The target is the bacterial large ribosomal subunit protein uL18.

Target sequence: MSKSSDKKIRFERRRNRSRRQNRFHAERYRLVISRSLKNISAQIIDDLQGSTLVSASTLDKNLQNKLKKAASKINQSKLVGEALAAKAKVKDIEKVVFDRNGLPYHGRVKALADGARAGGLVF

Starting minibinder sequence: GPPPVSYLVADVRLAAARMEEMLRDGSAAKYGVSPEIFERLIDALRRDPGNAEAVIERERALAAAQGQPFDFDDDDLWDIIQEVKAQQ

The predicted pose of the binder on its target:
């Protein structure tokens, strides 16, 4: 609450834009993670238009050769992050907000984030 | 950055009990780990529940040294913990 609580934040959120951010950022696209037992995926979403700009996943056919060589689900997740960043670069997308989608920031989620940063995404 | 996720000892023990059920009913096969290695992982988690991440990585390294597959990771443990807590 307070905090932490960013909980003073709950009272006056809209007025102090320079010091606070909400979950949806009009100036940045949102990178959202989805993870299952065997697969991980990520999308970069334009919340204003309600559309997906780029996506990458362990199910992408063009990644299968690299994914087969990966030693673990962690390494596969890093490759997905790198692929997402490469697609984002083609569309001149650099700055995003990372949305863990309720998942903890470790393991496969962290690996995907590391790969995305290595590929040039900033968050 | 935020600190790594740490597991409560009680949660790891609940997960270990659930994993033992998975071993008995055969559903542990979905993790791509032999029953013998899965049982060893359960025992190791019970012995050192406060260090579950390190336990999993040590068991992965041991399985690799034995030429055995080990497709269980921290995220699988997290998922098992959430499953058990949702059933309570």
């Amino acid at each position: 609450m307070s905090k932490s609580s960013d909980k003073k934040i709950r009272f006056e959120r809209r007025r102090n834009r320079s010091r606070r951010q909400n979950r949806f950022h009009a100036e940045r696209y949102r990178l959202v993670i989805s993870r299952s037992l065997k697969n991980i995926s990520a999308q970069i979403i334009d919340d204003l238009q309600g559309s997906t700009l780029v996506s990458a996943s362990t199910l992408d056919k063009n990644l299968q050769n690299k994914l087969k060589k990966a030693a673990s689900k962690i390494n596969q997740s890093k490759l997905v992050g790198e692929a997402l960043a490469a697609k984002a670069k083609v569309k001149d997308i650099e700055k995003v907000v990372f949305d863990r989608n309720g998942l903890p920031y470790h393991g496969r989620v962290k690996a995907l984030a590391d790969g995305a940063r290595a590929g040039g995404l900033v968050f | 950055g935020p600190p790594p996720v740490s597991y409560l000892v009680a949660d790891v023990r609940l997960a270990a009990a659930r994993m033992e059920e998975m071993l008995r009913d055969g559903s542990a096969a979905k993790y791509g780990v032999s029953p013998e290695i899965f049982e060893r992982l359960i025992d190791a988690l019970r012995r050192d529940p406060g260090n579950a991440e390190a336990v999993i990585e040590r068991e992965r390294a041991l399985a690799a040294a034995q030429g055995q597959p080990f497709d269980f990771d921290d995220d699988d443990l997290w998922d098992i913990i959430q499953e058990v807590k949702a059933q309570q």

All structures and changes in binding described here were predicted by computation, and none was measured.

The D73N variant ranked far lower than the starting design. Asp73, in a binder loop, had formed a salt bridge with the target's Arg108. Asparagine has nearly the same shape but no charge, and with it the complex could not be modelled reliably. This suggested that the charge mattered, and the edit was dropped.

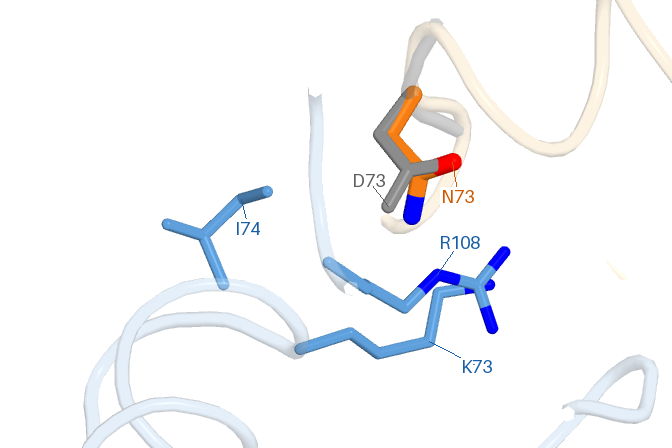
D73N, laid onto the earlier design's pose near target Lys73, Ile74 and Arg108, with the old side chain in gray, the new one in orange and target residues in blue. Only one of the repeated predictions is pictured each time, with dashes for its possible hydrogen bonds; the description keeps to bonds found in a majority of the models.

With D74P, computed binding went up sharply. Asp74, in binder helix 5, had rested against the target's His106, and proline reached Gly107 as well. Binder Val5 gained a contact with target Tyr105, and binder Tyr7 now packed against His106 and hydrogen-bonded to it, while binder Lys30 and Tyr31 left target Leu37. Proline suits the beginning of a helix, and its rigid ring may have settled the binder more closely against this target loop. The variant became the parent sequence.

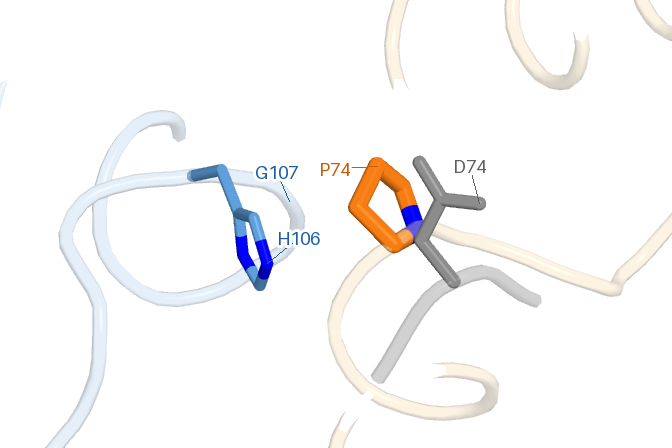
D74P beside target His106 and Gly107.

P3E left the ranking essentially unchanged. Pro3, in the binder's N-terminal loop, had made no lasting contact with the target, and glutamate only grazed target Tyr105. An added charge at this fringe apparently contributed little, so Pro3 stayed.

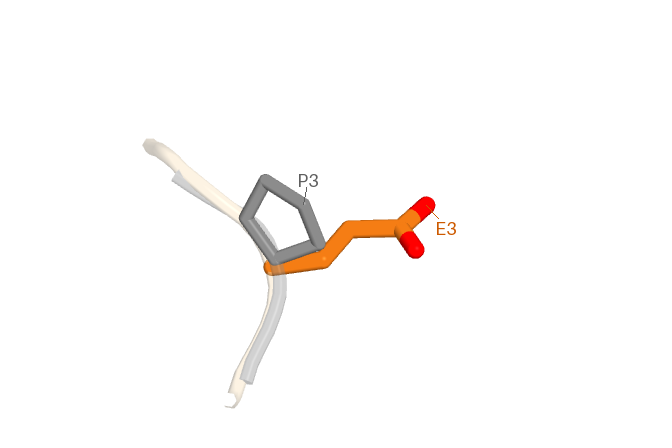
P3E, with the old binder laid onto the new pose and no target residue near enough to draw.

P2A was computed to be neutral. In the same binder loop, Pro2 had leaned on the target's Tyr105, and alanine did likewise. A small nonpolar side chain seemed sufficient for this contact, and the parent sequence was retained.

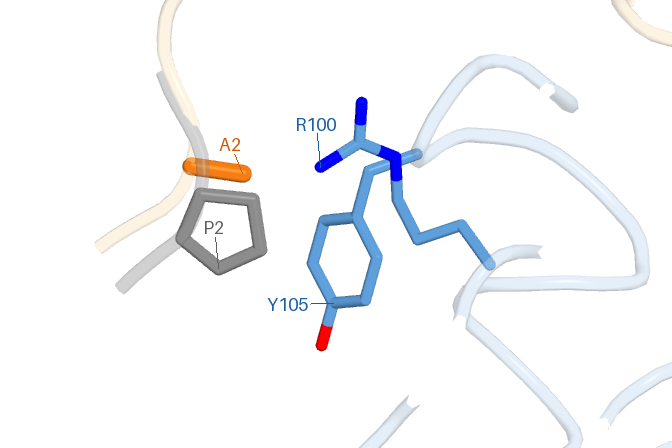
P2A with target Arg100 and Tyr105.

The E53H variant ranked far below the parent sequence. Glu53, in binder helix 4, lay against the target's His106, as did the new histidine. Elsewhere, packing was lost between binder Val5 and target Tyr105, binder Tyr7 and target His106, and binder Asp73 and target Arg108, although binder Lys30 and Tyr31 returned to target Leu37. The stiff, polar ring may have fitted poorly beside His106 and shifted the binder. The edit was not kept.

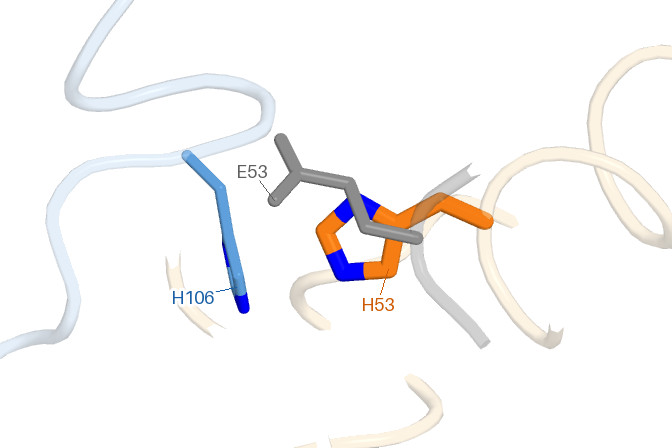
E53H next to target His106.

Computed binding held steady with Q66E. Neither glutamine nor glutamate at this position in binder helix 4 touched the target consistently. Negative charge without a nearby partner seemed to offer nothing, and Gln66 remained.

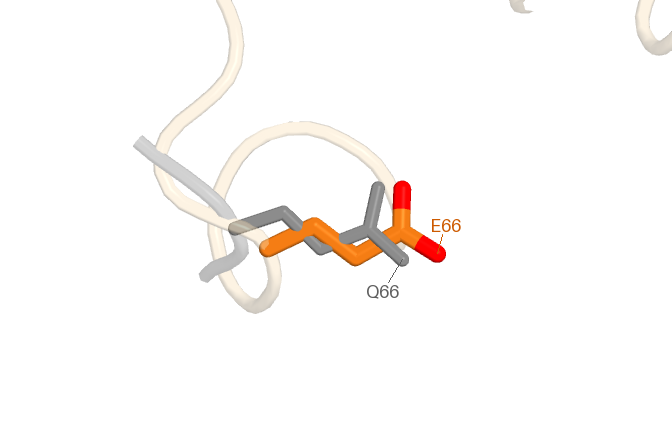
Q66E, with no target residue close enough to show.

D79Y was computed to be strongly unfavorable. Asp79, in binder helix 5, had made a salt bridge with Arg35 on a strand of the target. Tyrosine removed the charge and added a bulky ring, and the variant had no dependable docked structure. Either change could have been responsible, and the edit was set aside.

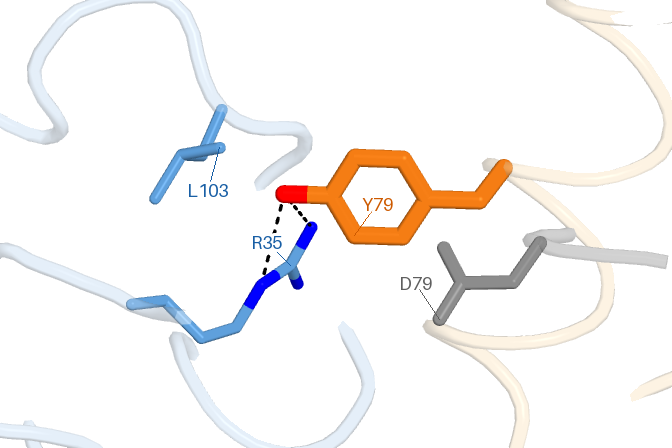
D79Y near target Arg35 and Leu103.

D79F also sent computed binding steeply down. Phenylalanine could not maintain the salt bridge from binder position 79 to target Arg35, and the binder's placement was again uncertain. Aromatic rings can stack against arginine, but with or without a hydroxyl group, a ring did not appear to substitute for aspartate here. Asp79 was kept.

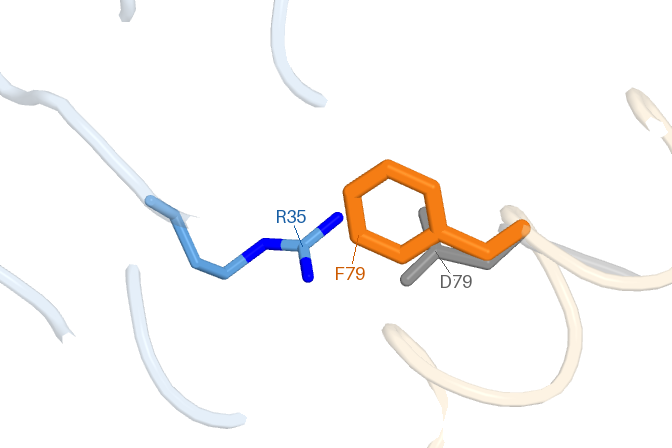
D79F, superimposed on the earlier design's pose beside target Arg35.

The W78Y variant ranked lower than the parent sequence. Trp78, in binder helix 5, had packed against the target's Pro104. Tyrosine preserved that contact, and binder Lys30 regained its contact with target Leu37. Proline rings pack well against aromatic faces, so the broader indole of tryptophan probably covered Pro104 better. The edit was not carried forward.

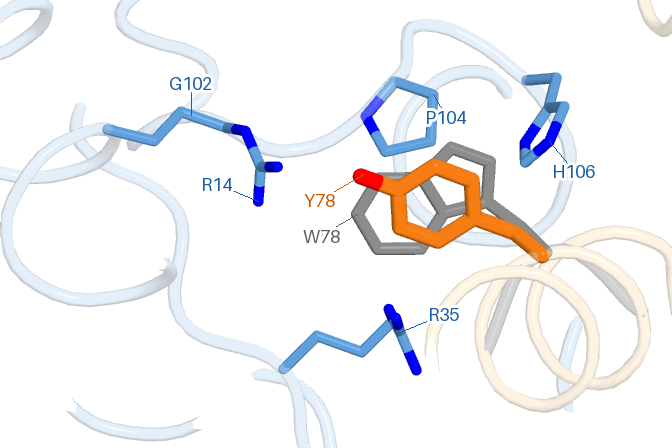
W78Y, with the old binder laid onto the new pose among target Arg14, Arg35, Gly102, Pro104 and His106.

Computed binding fell a long way with D75S. Asp75, in binder helix 5, had packed against the target's Arg35, Gly107 and Arg108. It had also hydrogen-bonded to His106 and the backbone of Arg108, and formed a salt bridge with the Arg108 side chain. Serine, shorter and uncharged, presumably could not sustain this network, and no trustworthy complex emerged. Asp75 stayed.

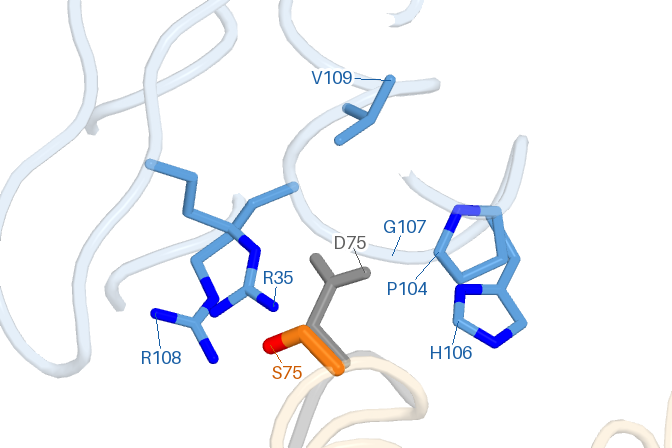
D75S, laid onto the earlier design's pose with target Arg35, Pro104, His106, Gly107, Arg108 and Val109.

D75N was computed to be highly unfavorable as well. Asparagine retained the size of binder Asp75 and could still form hydrogen bonds, yet the binder had no well-defined position on the target. Together with the serine result, this pointed to a need for the carboxylate itself, which can accept a backbone hydrogen bond while pairing with target Arg108. The parent sequence stood.

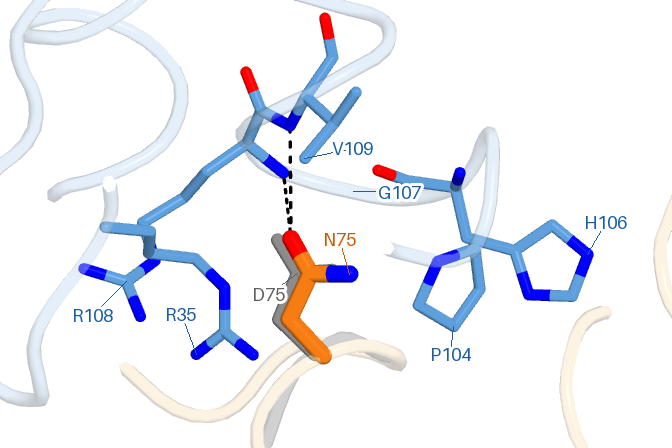
D75N among target Arg35, Pro104, His106, Gly107, Arg108 and Val109.

E53R ranked much lower than the parent sequence. Where binder Glu53 had packed against the target's His106, arginine introduced a long, positively charged side chain, and the docking became unreliable. Crowding was one possible cause, and repulsion from a target face rich in arginine and lysine was another. The edit was discarded.

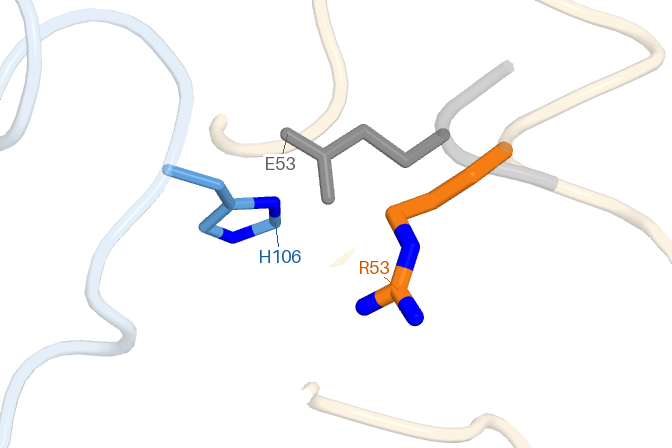
E53R beside target His106.

With D73M, computed binding dropped sharply. In the parent sequence, binder Asp73 packed against the target's Ile74 and Arg108 in addition to forming its salt bridge with Arg108. Methionine might have supplied nonpolar packing, but it could not pair with the charge, and no reliable complex was predicted. As with asparagine, the missing carboxylate was the likely cause, and Asp73 remained.

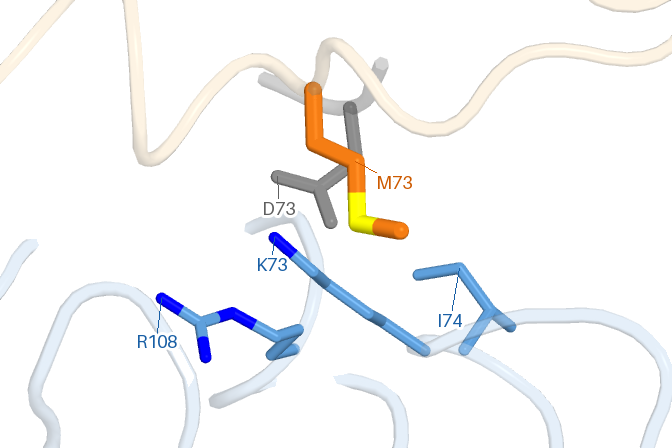
D73M near target Lys73, Ile74 and Arg108.

The E53I edit was computed to be favorable. Isoleucine in binder helix 4 packed against the target's His106, as glutamate had, and binder Asp75 gained a packing contact with the same histidine. Position 53 therefore did not seem to require a negative charge. A compact hydrophobic side chain may have supported the His106 ring at a lower cost in lost hydration than glutamate, histidine or arginine. This variant, carrying D74P/E53I, became the parent sequence.

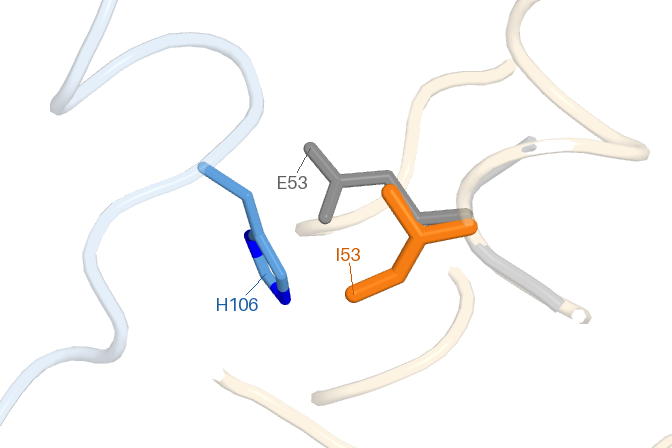
E53I next to target His106.

D79E ranked far lower than the new parent sequence. Glutamate preserved the salt bridge from binder position 79 to target Arg35 and added packing against it, while binder Trp78 gained a contact with target Leu103. These contacts did not account for the decline. The longer, more flexible side chain may have formed the ion pair in a less favorable geometry. Given the aromatic results too, the site appeared to prefer both the charge and the short reach of aspartate, which was retained.

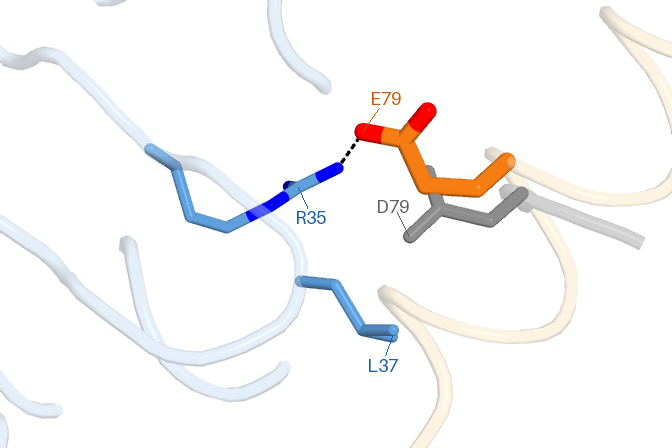
D79E with target Arg35 and Leu37.

D73T was computed to be very unfavorable. Threonine offered a hydroxyl and a methyl group in place of the binder carboxylate that had paired with target Arg108 beside Ile74, and the bound arrangement could not be established. Amide, hydrophobic and hydroxyl side chains had now all fared badly here, strengthening the inference that the charge was needed. The edit was rejected.

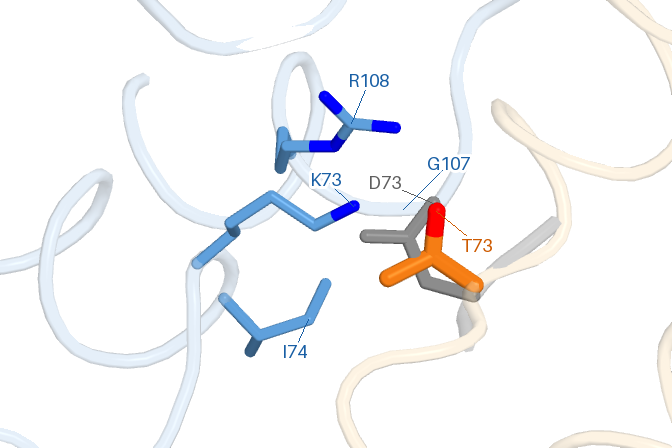
D73T, overlaid on the earlier design's pose near target Lys73, Ile74, Gly107 and Arg108.

Computed binding went up with I37M. Neither isoleucine nor methionine at this position in binder helix 3 made a persistent contact with the target, but binder Arg60, in helix 4, now packed against target Ile74. The effect was presumably indirect, perhaps through a small adjustment of the binder's helices, although the contacts did not reveal how. The edit joined D74P/E53I in the parent sequence.

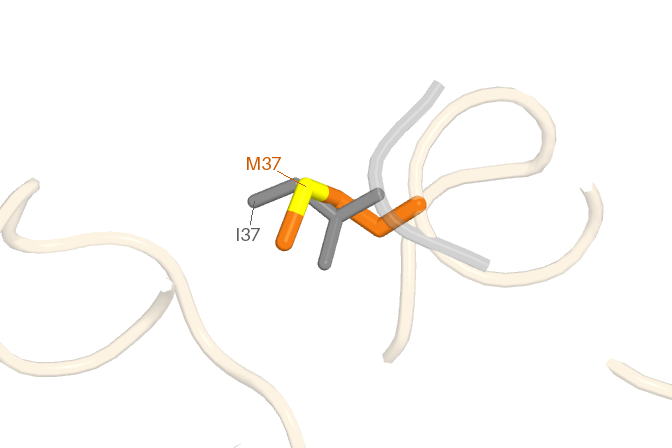
I37M, with no target residue within drawing range.

The S34A variant ranked about level with the parent sequence. Ser34 lay in a binder loop without a stable target contact, and alanine made none either. The hydroxyl group seemed unimportant to the predicted interaction, and the sequence was left as it was.

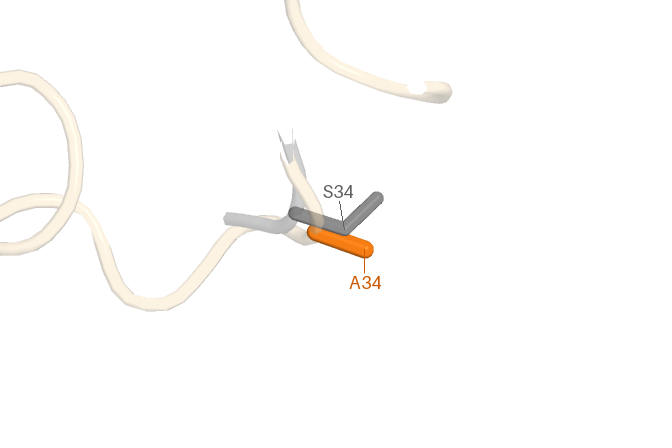
S34A, with no target residue near enough to appear.

D71P brought computed binding down by a large margin. Asp71, in a binder loop, had packed against the target's Ser72 and Lys73 and hydrogen-bonded to the backbone of Lys73. With proline, the prediction did not settle on a credible complex. Proline lacks a polar side chain and restricts the backbone, so it may have both broken that bond and distorted the loop carrying binder Asp73. The edit was not adopted.

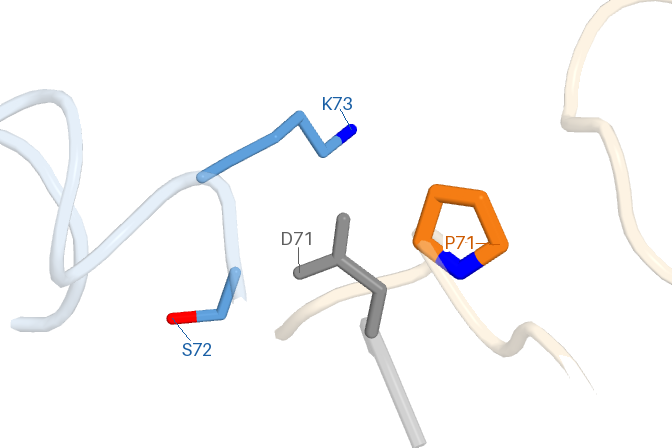
D71P beside target Ser72 and Lys73.

The best design overall carried I37M/E53I/D74P. It ranked far higher than the starting design, and its interface was predicted with confidence.

Final minibinder sequence: GPPPVSYLVADVRLAAARMEEMLRDGSAAKYGVSPEMFERLIDALRRDPGNAIAVIERERALAAAQGQPFDFDPDDLWDIIQEVKAQQ

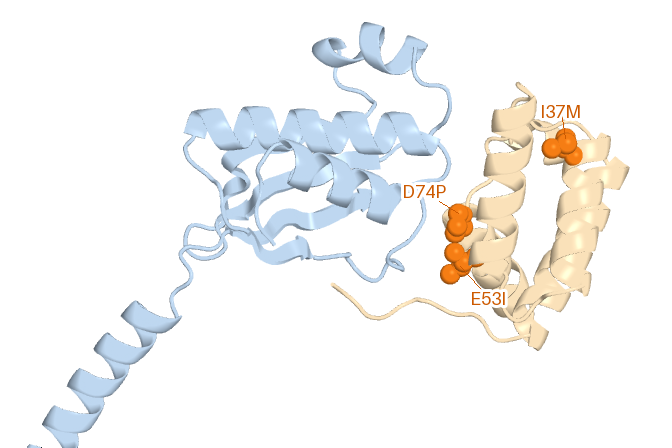
The whole final complex, with the target in pale blue, the binder in pale orange and the side chains that differ from the start as orange spheres.

Against this target, the predictions favored a cluster of short acidic side chains facing Arg35, Lys73 and Arg108. Binder Asp75 lay at its center, forming salt bridges with both arginines and hydrogen bonds to target His106 and the backbone of Arg108 and Val109. Binder Asp73 paired with target Arg108, Asp79 paired with target Arg35, and Asp71 bonded to the backbone of target Lys73. Binder Asp76 bridged target Lys73 and Arg108, although its importance was not tested.

Along the target loop from Pro104 to Gly107, the predictions favored close nonpolar packing: a broad tryptophan ring at binder position 78 against Pro104, proline at 74 against His106 and Gly107, and isoleucine at 53 against His106. Binder Val5 and Tyr7 added to this surface. Methionine at binder position 37 was preferred without touching the target steadily, whereas the edits at 2, 3, 34 and 66 made little difference, and contact with target Leu37 appeared dispensable.

The changes to avoid, according to the predictions, were removing the binder's charge at 73, 75 or 79, lengthening Asp79 even to glutamate, putting proline at 71, shrinking Trp78 to tyrosine, and placing histidine or arginine at 53.